The target is the bacterial SOS-response repressor and protease LexA.

Target sequence: MSSTNKSTIAENIKKYRNKIGISQDKLSKLADVTYNTIIKIESGANINPTIETLSKIAKALNVGVDDLIK

Starting antibody Fv, numbered sequentially along each chain: VH: QVQLQQSGPRLVRPSQTLSLTCAISGDSISTKGNRWSWIRQSPSRGLEWLGRTFFGDEVENYYAVSVKSRITVNPDTSRNQFTLQLNSVTPEDTALYYCARSLSSRDGGPYLAYWGQGTLVTVSS VL: QSALTQPASVSGSPGQSITISCTGTSSNVVLLNLLSWYQQHPDKAPKVLLYDVSKRASGVSSRFSGSKSGNTASLTISGLQAEDQADYHCSSPANPETLVFGGGTKLTVL

Folding the sequences together gives this model.
């Protein structure tokens, strides 16, 4: 497991997930991605998720993809 | 056993500030993850979520667009309570006001699991 | 206008099944997977029945069930009983920061 490296995408996903009040597990089910995918993005292990993955997560959080990147 | 006990005045004059308090017993308001909301109910608009305070890494407050310019929700950890302040009230703010606590779990939620007893506030001159 | 629309009233006879709808009026279909249902008897605070569309809260009878199709969530009450006469409210996050309620449905048991 790599040390955490802060990622804007990771911080934004965690922020919006916490605002709604859902777990990483629940977000993965809403976004139709694997739990491991959410874990790797939020931990900083995957700093370059695909556009498809980001779009699914943004839709599940009811935000724009730009809101996850900025 | 978690209980939410409301207090505050039941009559407020137009243009004044409505202030209500929700006291928590059986748990700490500030435990990380806790979400505390104010909701009101009137015959014309039904149930209406007003705002919440969330104890995350920092305390964060969120408000409904319809009242965002007039509302403040303040946690008070030393007294284990949170307050609603609604400024510049009109008769349209007459409603039954509730405080509530959300629950969520690993596989579900959120939902408003615990509610206070309700406080009927009349805005009239 | 409300983001969640419910019928103002529904009625049924004891033993029947009834369904109460809650329909999104904007692009909030994704957040409808987080929809909750509350029962409210006169002079009492609302009580949660279902969350996440179809999951029953602790102690809630299996006569209460929920489903979602497209932009409409439904609460079904089977084996209707006199004590089911109450108001029913749906609620869902509208966006990460805010929560909305439907207008409420008064259920009359005839």
């Amino acid at each position: 497991m790599s040390s955490t490296n802060k990622s804007t995408i990771a911080e934004n996903i965690k922020k919006y997930r916490n605002k709604i009040g859902i777990s990483q597990d629940k977000l993965s089910k809403l976004a139709d991605v694997t739990y491991n995918t959410i874990i790797k993005i939020e931990s900083g292990a995957n700093i370059n998720p695909t556009i498809e993955t980001l779009s699914k997560i943004a839709k599940a959080l009811n935000v724009g993809v730009d809101d996850l990147i900025k | 056993q978690v209980q939410l006990q409301q207090s505050g005045p039941r009559l407020v004059r137009p243009s004044q500030t409505l202030s209500l308090t929700c006291a928590i017993s059986g748990d700490s308001i500030s435990t990380k993850g806790n979400r505390w909301s104010w909701i009101r109910q009137s015959p014309s608009r039904g149930l209406e979520w007003l705002g919440r305070t969330f104890f995350g890494d920092e305390v964060e407050n969120y408000y409904a667009v319809s009242v965002k310019s007039r509302i403040t929700v303040n946690p008070d950890t030393s007294r284990n309570q949170f307050t609603l302040q609604l400024n510049s009230v009109t008769p349209e703010d007459t409603a039954l006001y509730y405080c509530a606590r959300s629950l969520s779990s690993r596989d579900g939620g959120p939902y408003l699991a615990y509610w206070g007893q309700g406080t009927l506030v009349t805005v009239s001159s | 206008q409300s983001a969640l629309t419910q019928p103002a009233s529904v009625s049924g006879s004891p033993g029947q099944s009834i369904t109460i709808s809650c329909t999104g009026t904007s692009s909030n279909v994704v957040l409808l997977n987080l929809l909750s249902w509350y029962q409210q008897h006169p002079d009492k605070a609302p009580k949660v029945l279902l969350y996440d569309v179809s999951k029953r809260a602790s102690g809630v009878s299996s006569r209460f069930s929920g489903s979602k199709s497209g932009n409409t969530a439904s609460l079904t009450i089977s084996g209707l009983q006199a004590e089911d006469q109450a108001d029913y409210h749906c609620s869902s996050p509208a966006n990460p920061e805010t929560l909305v309620f439907g207008g409420g449905t008064k259920l009359t048991v005839l």

All structures and changes in binding described here are computed predictions, not measurements.

## Trial 1: light Glu97→Tyr

Light Glu97→Tyr, in CDR-L3, leaves predicted binding about the same. Tyrosine still lies against target Lys19 but cannot keep glutamate's salt bridge to it. Heavy Glu60 forms one instead and heavy Tyr62 hydrogen-bonds to the lysine, which may compensate, although light Pro96 loses its backbone hydrogen bond to target Ile20. The starting design remains the parent sequence.

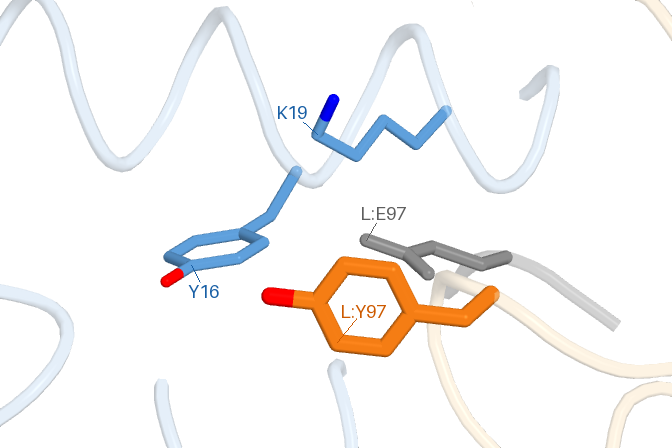
Light Glu97→Tyr near target Tyr16 and Lys19, with the old side chain gray, the new one orange and target residues blue. In every panel, a dashed line is a polar contact in that particular model; only those that persist from model to model count as bonds in the text.

## Trial 2: heavy Asp107→Tyr

The calculation strongly disfavors heavy Asp107→Tyr, and the swap is dropped. This CDR-H3 aspartate only grazes target Asp25 and Lys26. The variant cannot be placed reliably on the target, so contacts offer no explanation.

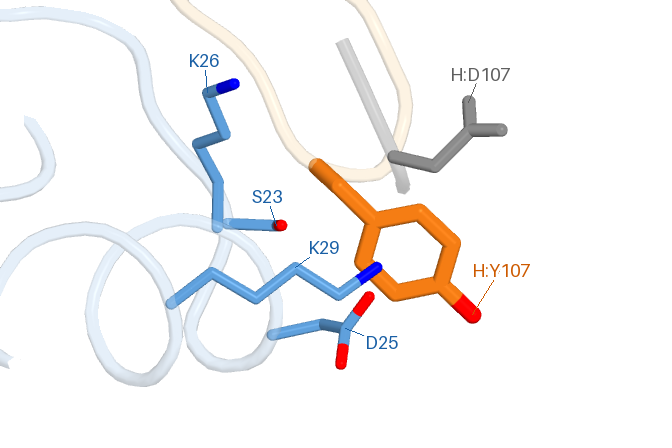
Heavy Asp107→Tyr overlaid on the parent's pose, with target Ser23, Asp25, Lys26 and Lys29.

## Trial 3: heavy Ser104→Asn/Arg106→Asp

With heavy Ser104→Asn/Arg106→Asp, the Fv is predicted to bind worse. These CDR-H3 positions lose their hydrogen bonds to target Gly21 and Ser23, along with arginine's packing against target Asp25, while the heavy Gly108 backbone gains a bond to target Lys26. An aspartate near Asp25 may be repelled, but neither swap is isolated here. Both are discarded.

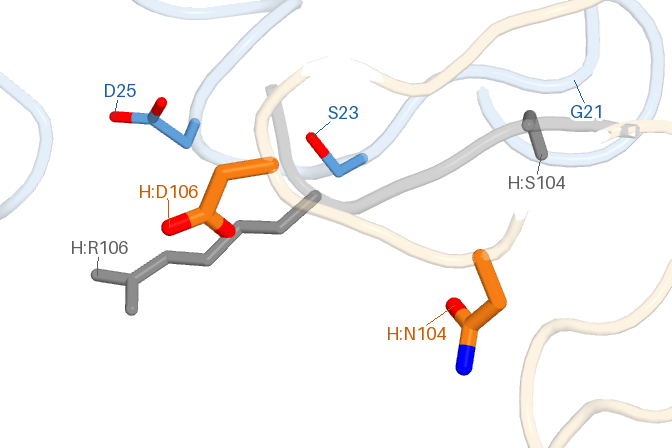
Heavy Ser104→Asn/Arg106→Asp with target Gly21, Ser23 and Asp25.

## Trial 4: heavy Gly108→Asp/light Asn33→Ser

The modelled interaction gets stronger with heavy Gly108→Asp/light Asn33→Ser, and this becomes the parent sequence. Where glycine had no stable contact, heavy Asp108 nestles against target Ile22, Ser23 and Lys26. It hydrogen-bonds to both backbone and side chain of Ser23, and through its own backbone to Lys26. A carboxylate is a good acceptor for backbone NH and hydroxyl groups, which plausibly suits this spot.

In CDR-L1, light Ser33 largely lets go of target Leu30, while light Val30 picks it up and light Leu34 reaches target Lys26. Heavy Gly109 gains a backbone-to-backbone hydrogen bond with target Gly21, though heavy Arg106 and light Pro96 lose backbone bonds. The two swaps arrive together, so neither can be credited alone.

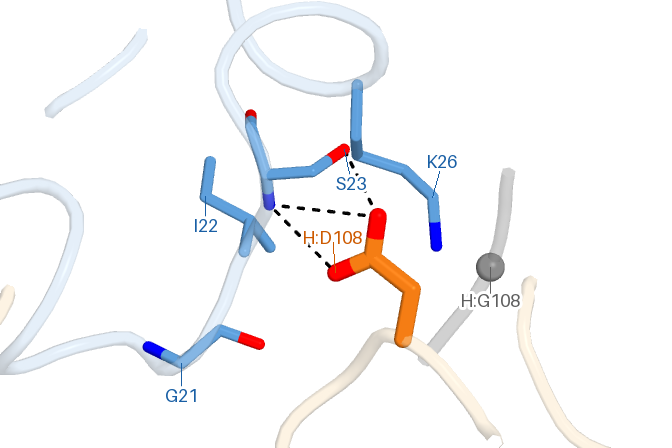
Heavy Gly108→Asp with target Gly21, Ile22, Ser23 and Lys26.

## Trial 5: light Leu31→Tyr

Light Leu31→Tyr is computed to be highly unfavorable, so leucine stays. Tyrosine keeps the contact with target Asn62, reaches target Ile20 and hydrogen-bonds to the target Leu61 backbone. However, neighboring light Val30 comes away from target Leu30 and Lys59. The larger ring may shift CDR-L1, costing more than its new contacts repay.

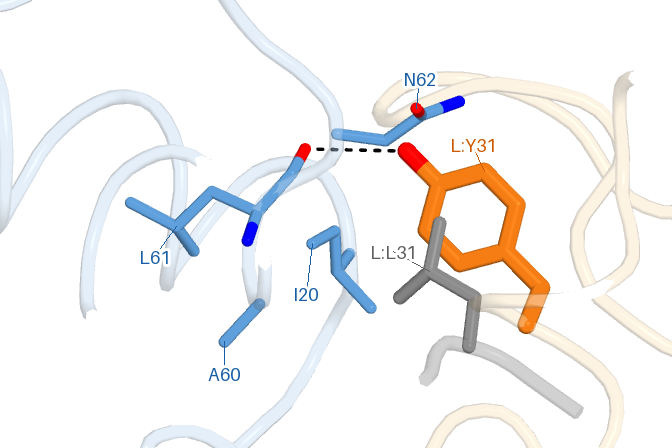
Light Leu31→Tyr with target Ile20, Ala60, Leu61 and Asn62.

## Trial 6: light Asn95→Ser/Glu97→Tyr

The predicted effect of light Asn95→Ser/Glu97→Tyr is negative, and neither swap is kept. Position 95 only brushes target Asn62 either way, while Tyr97 gives up the salt bridge to target Lys19 with no lasting contact in return. Heavy Asp108 also loses packing and heavy Gly109 its backbone bond, so the cost may extend beyond CDR-L3.

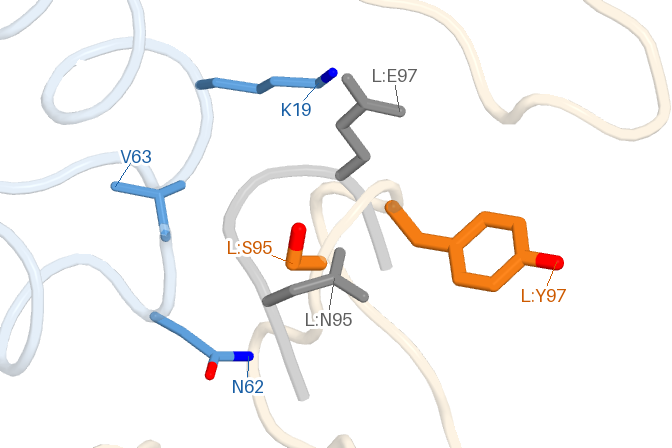
Light Asn95→Ser/Glu97→Tyr with target Lys19, Asn62 and Val63.

## Trial 7: heavy Gly109→Thr

Heavy Gly109→Thr weakens the modelled interaction and is set aside. The backbone bond to target Gly21 disappears, and heavy Asp108 and light Leu34 lose contacts with target Lys26. Glycine may allow a loop shape that β-branched threonine resists.

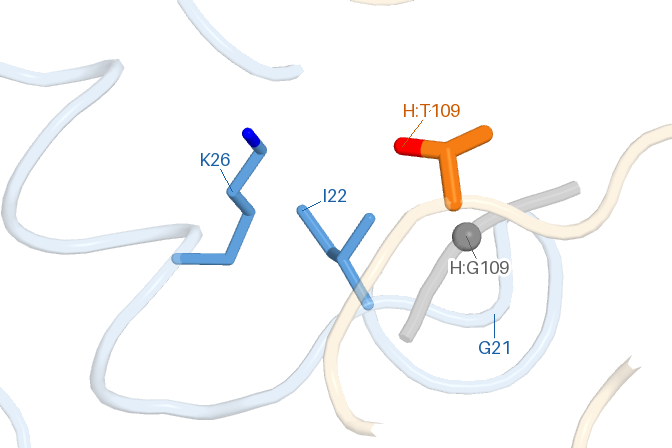
Heavy Gly109→Thr with target Gly21, Ile22 and Lys26.

## Trial 8: heavy Gly109→Tyr

Heavy Gly109→Tyr is disfavored by the calculation, so glycine remains. Tyrosine skims target Gly21 without the hydrogen bond, and heavy Asp108 loses its packing against target Ser23 and its bond to target Lys26. This suggests that the difficulty goes beyond β-branching.

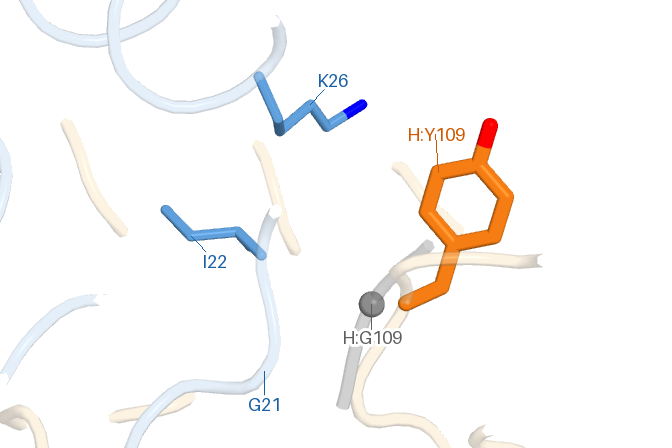
Heavy Gly109→Tyr with target Gly21, Ile22 and Lys26.

## Trial 9: light Glu97→Tyr

On the current parent sequence, light Glu97→Tyr is predicted to bind worse and is not adopted. As in trial 1, tyrosine rests against target Lys19 while heavy Glu60 and Tyr62 take over the polar contacts. This time, heavy Asp108 loses its hydrogen bonds to target Ser23 and its packing against target Ile22. The starting design had no Asp108 contacts to lose, which may explain why the same swap fares differently.

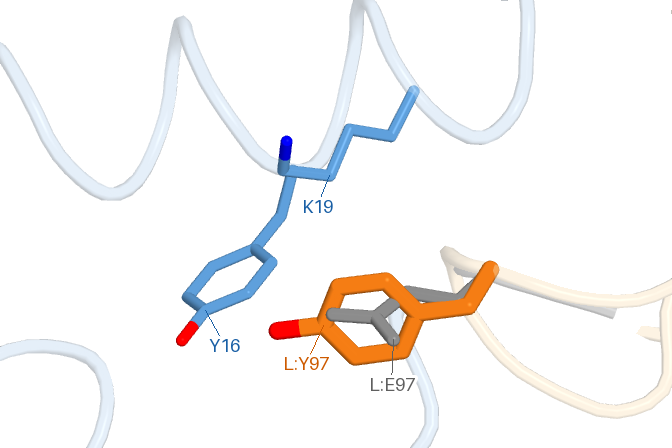
Light Glu97→Tyr with target Tyr16 and Lys19.

## Trial 10: heavy Pro110→Val

Heavy Pro110→Val is computed to be roughly neutral, leaving the parent sequence unchanged. Valine sits against target Ile20 and Gly21, which the CDR-H3 proline scarcely reaches. Heavy Asp108 loses its backbone bond to target Lys26, perhaps cancelling that gain.

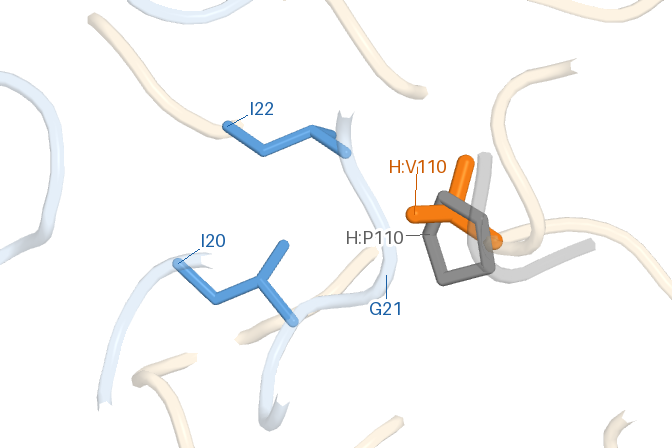
Heavy Pro110→Val with target Ile20, Gly21 and Ile22.

## Trial 11: heavy Pro110→Lys

For heavy Pro110→Lys, the predicted effect is negative, and proline stays. Lysine leans on target Ile20, and light Asn28 gains a hydrogen bond to target Asn62. Heavy Asp108, however, loses its packing against target Ile22 and Ser23 and its bond to the Ser23 backbone. A long, flexible cation may unsettle a loop that proline holds in shape.

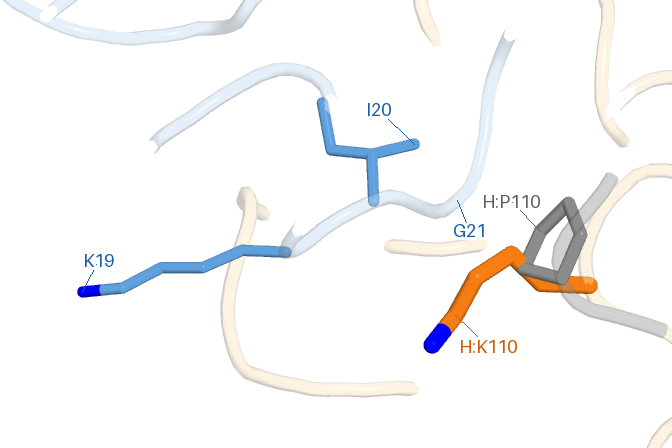
Heavy Pro110→Lys with target Lys19, Ile20 and Gly21.

## Trial 12: heavy Gly109→Phe

Heavy Gly109→Phe makes the modelled interaction much weaker and is rejected. Phenylalanine reaches target Ile20, but the backbone bond to target Gly21 goes, as do heavy Asp108's hydrogen bonds to target Ser23. Threonine, tyrosine and phenylalanine all break the Gly21 bond and disturb Asp108, suggesting that this close approach depends on glycine's size or flexibility.

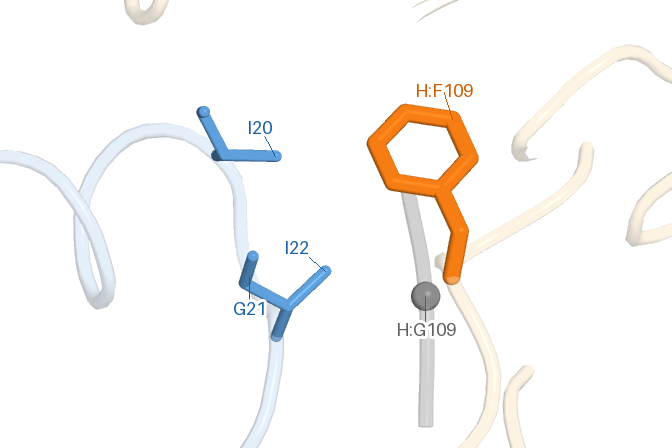
Heavy Gly109→Phe with target Ile20, Gly21 and Ile22.

## Trial 13: light Ala94→Leu

Light Ala94→Leu is favored by the calculation and joins the parent sequence. This CDR-L3 position hydrogen-bonds to target Asn62 through its backbone both before and after. Leucine adds no target contact, and heavy Asp108 loses its packing against target Ser23, so the contacts do not explain the gain.

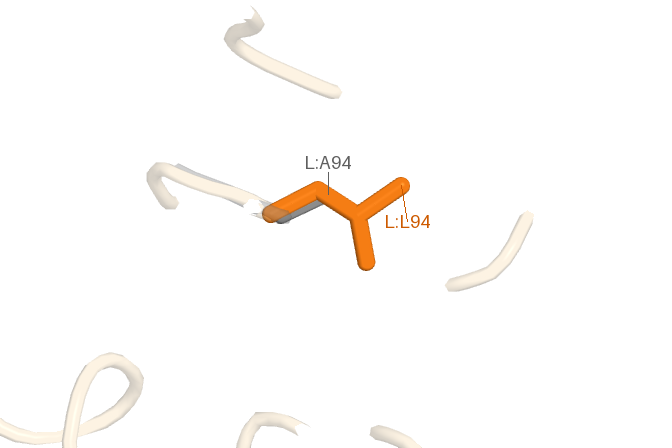
Light Ala94→Leu, with no target residue near enough to draw.

## Trial 14: heavy Ser104→Asn

With heavy Ser104→Asn, predicted binding hardly changes, and serine is retained. Neither residue holds a stable target contact, and light Lys55 moves away from the like-charged target Lys26 without evident benefit. This hints that Arg106→Asp was the costly swap in trial 3, though Ser104 then still had a hydrogen bond to lose.

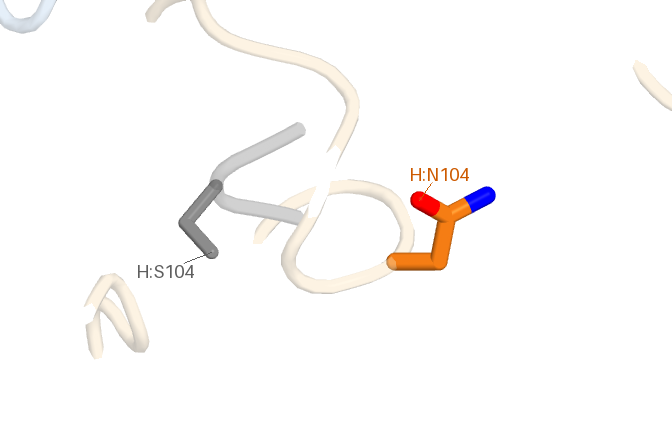
Heavy Ser104→Asn, with the parent overlaid on the new pose and no target residue near enough to draw.

## Trial 15: light Leu99→Arg

Light Leu99→Arg is computed to be favorable and is carried into the parent sequence. Neither side chain at this CDR-L3 position consistently touches the target, so the contacts leave the improvement unexplained.

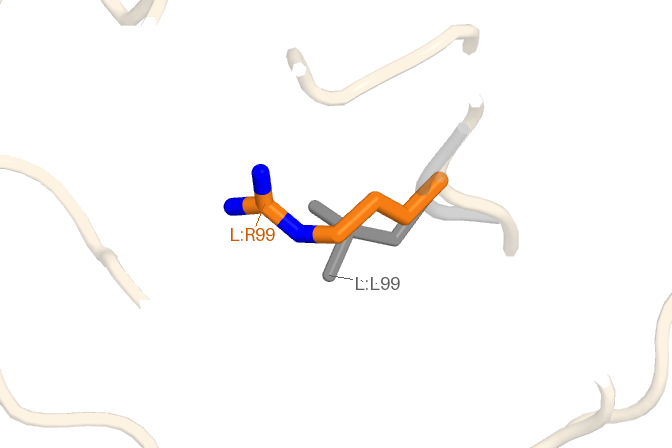
Light Leu99→Arg, with no target residue within drawing range.

## Trial 16: light Val29→Gly

Light Val29→Gly is predicted to bind worse, so valine stays. Its faint contact with target Lys59 vanishes, and light Pro93 comes off target Ile20. Valine may brace the light-chain loops in a way that glycine cannot.

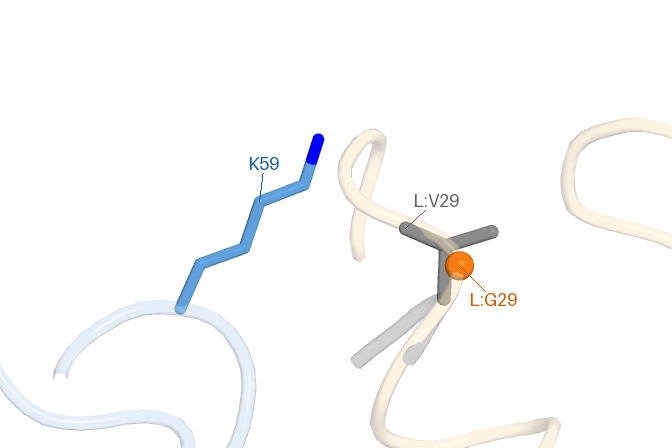
Light Val29→Gly with target Lys59.

## Trial 17: heavy Arg35→Tyr/Arg106→His

Heavy Arg35→Tyr/Arg106→His has little net predicted effect and is not kept. In CDR-H1, Tyr35 preserves the hydrogen bond to the target Asn18 backbone, loses the one to target Lys19 and lies against target Gly21. His106 keeps the backbone bond to target Ser23, which the parent has regained, but not the packing against target Asp25. New salt bridges, from heavy Asp57 to target Lys14 and heavy Asp107 to target Lys29, may offset the losses.

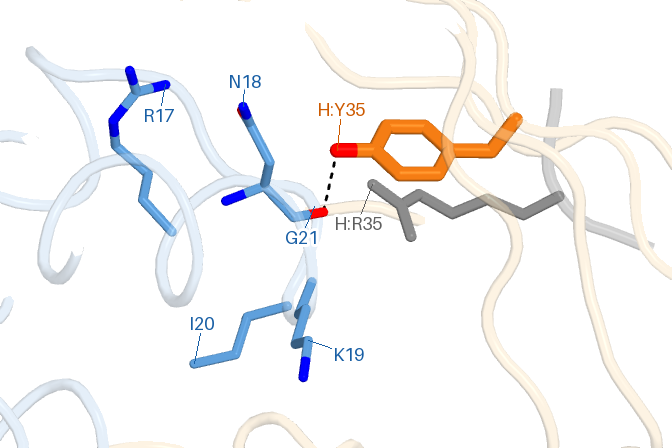
Heavy Arg35→Tyr with target Arg17, Asn18, Lys19, Ile20 and Gly21.

## The final design and its lessons

The best design carries heavy Gly108→Asp and light Asn33→Ser/Ala94→Leu/Leu99→Arg. It is predicted to bind far better than the start, with a confidently modelled interface.

Final sequence: VH: QVQLQQSGPRLVRPSQTLSLTCAISGDSISTKGNRWSWIRQSPSRGLEWLGRTFFGDEVENYYAVSVKSRITVNPDTSRNQFTLQLNSVTPEDTALYYCARSLSSRDDGPYLAYWGQGTLVTVSS VL: QSALTQPASVSGSPGQSITISCTGTSSNVVLLSLLSWYQQHPDKAPKVLLYDVSKRASGVSSRFSGSKSGNTASLTISGLQAEDQADYHCSSPLNPETRVFGGGTKLTVL

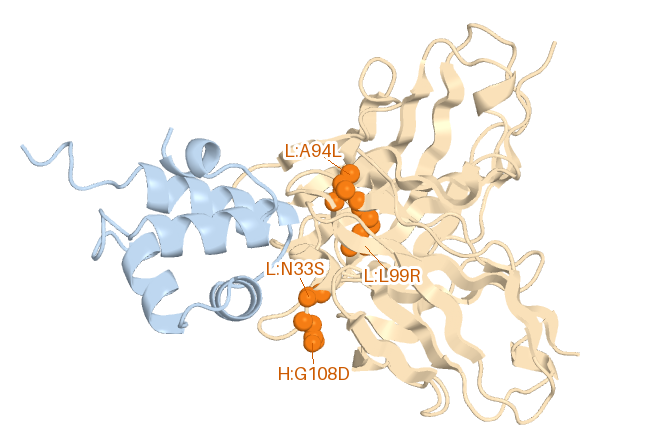
The final complex, with the target pale blue, the binder pale orange and side chains that differ from the start as orange spheres.

The predictions favor a binder that hydrogen-bonds along target Asn18 to Ser23 and covers the nonpolar surface nearby. Heavy Arg35 and Arg52 supply donors to the target backbone, while heavy Arg106 and Asp107 use their own backbones to reach target Ser23 and Lys26. Light Leu94 does the same with target Asn62.

Modest nonpolar side chains provide much of the packing. Light Val30, Leu31 and Leu34 cover target Ile22, Leu30, Lys59, Ala60 and Asn62 between them, and light Pro93 and Pro96 meet target Ile20. Acids suit the target's lysines: light Asp52 pairs with Lys26, and light Glu97 with Lys19, which heavy Tyr62 also flanks.

The calculation favors heavy Asp108 together with light Ser33, although Asp108's early contacts are not among those of the final interface. It also favors leucine at light 94 and arginine at light 99, for reasons the contacts do not reveal. The predictions argue for keeping heavy Gly109 and light Val29, and for avoiding lysine at heavy 110 and tyrosine at heavy 107, light 31 and, in the improved background, light 97. Extra bulk is generally not favored where it gains a contact at a neighbor's expense.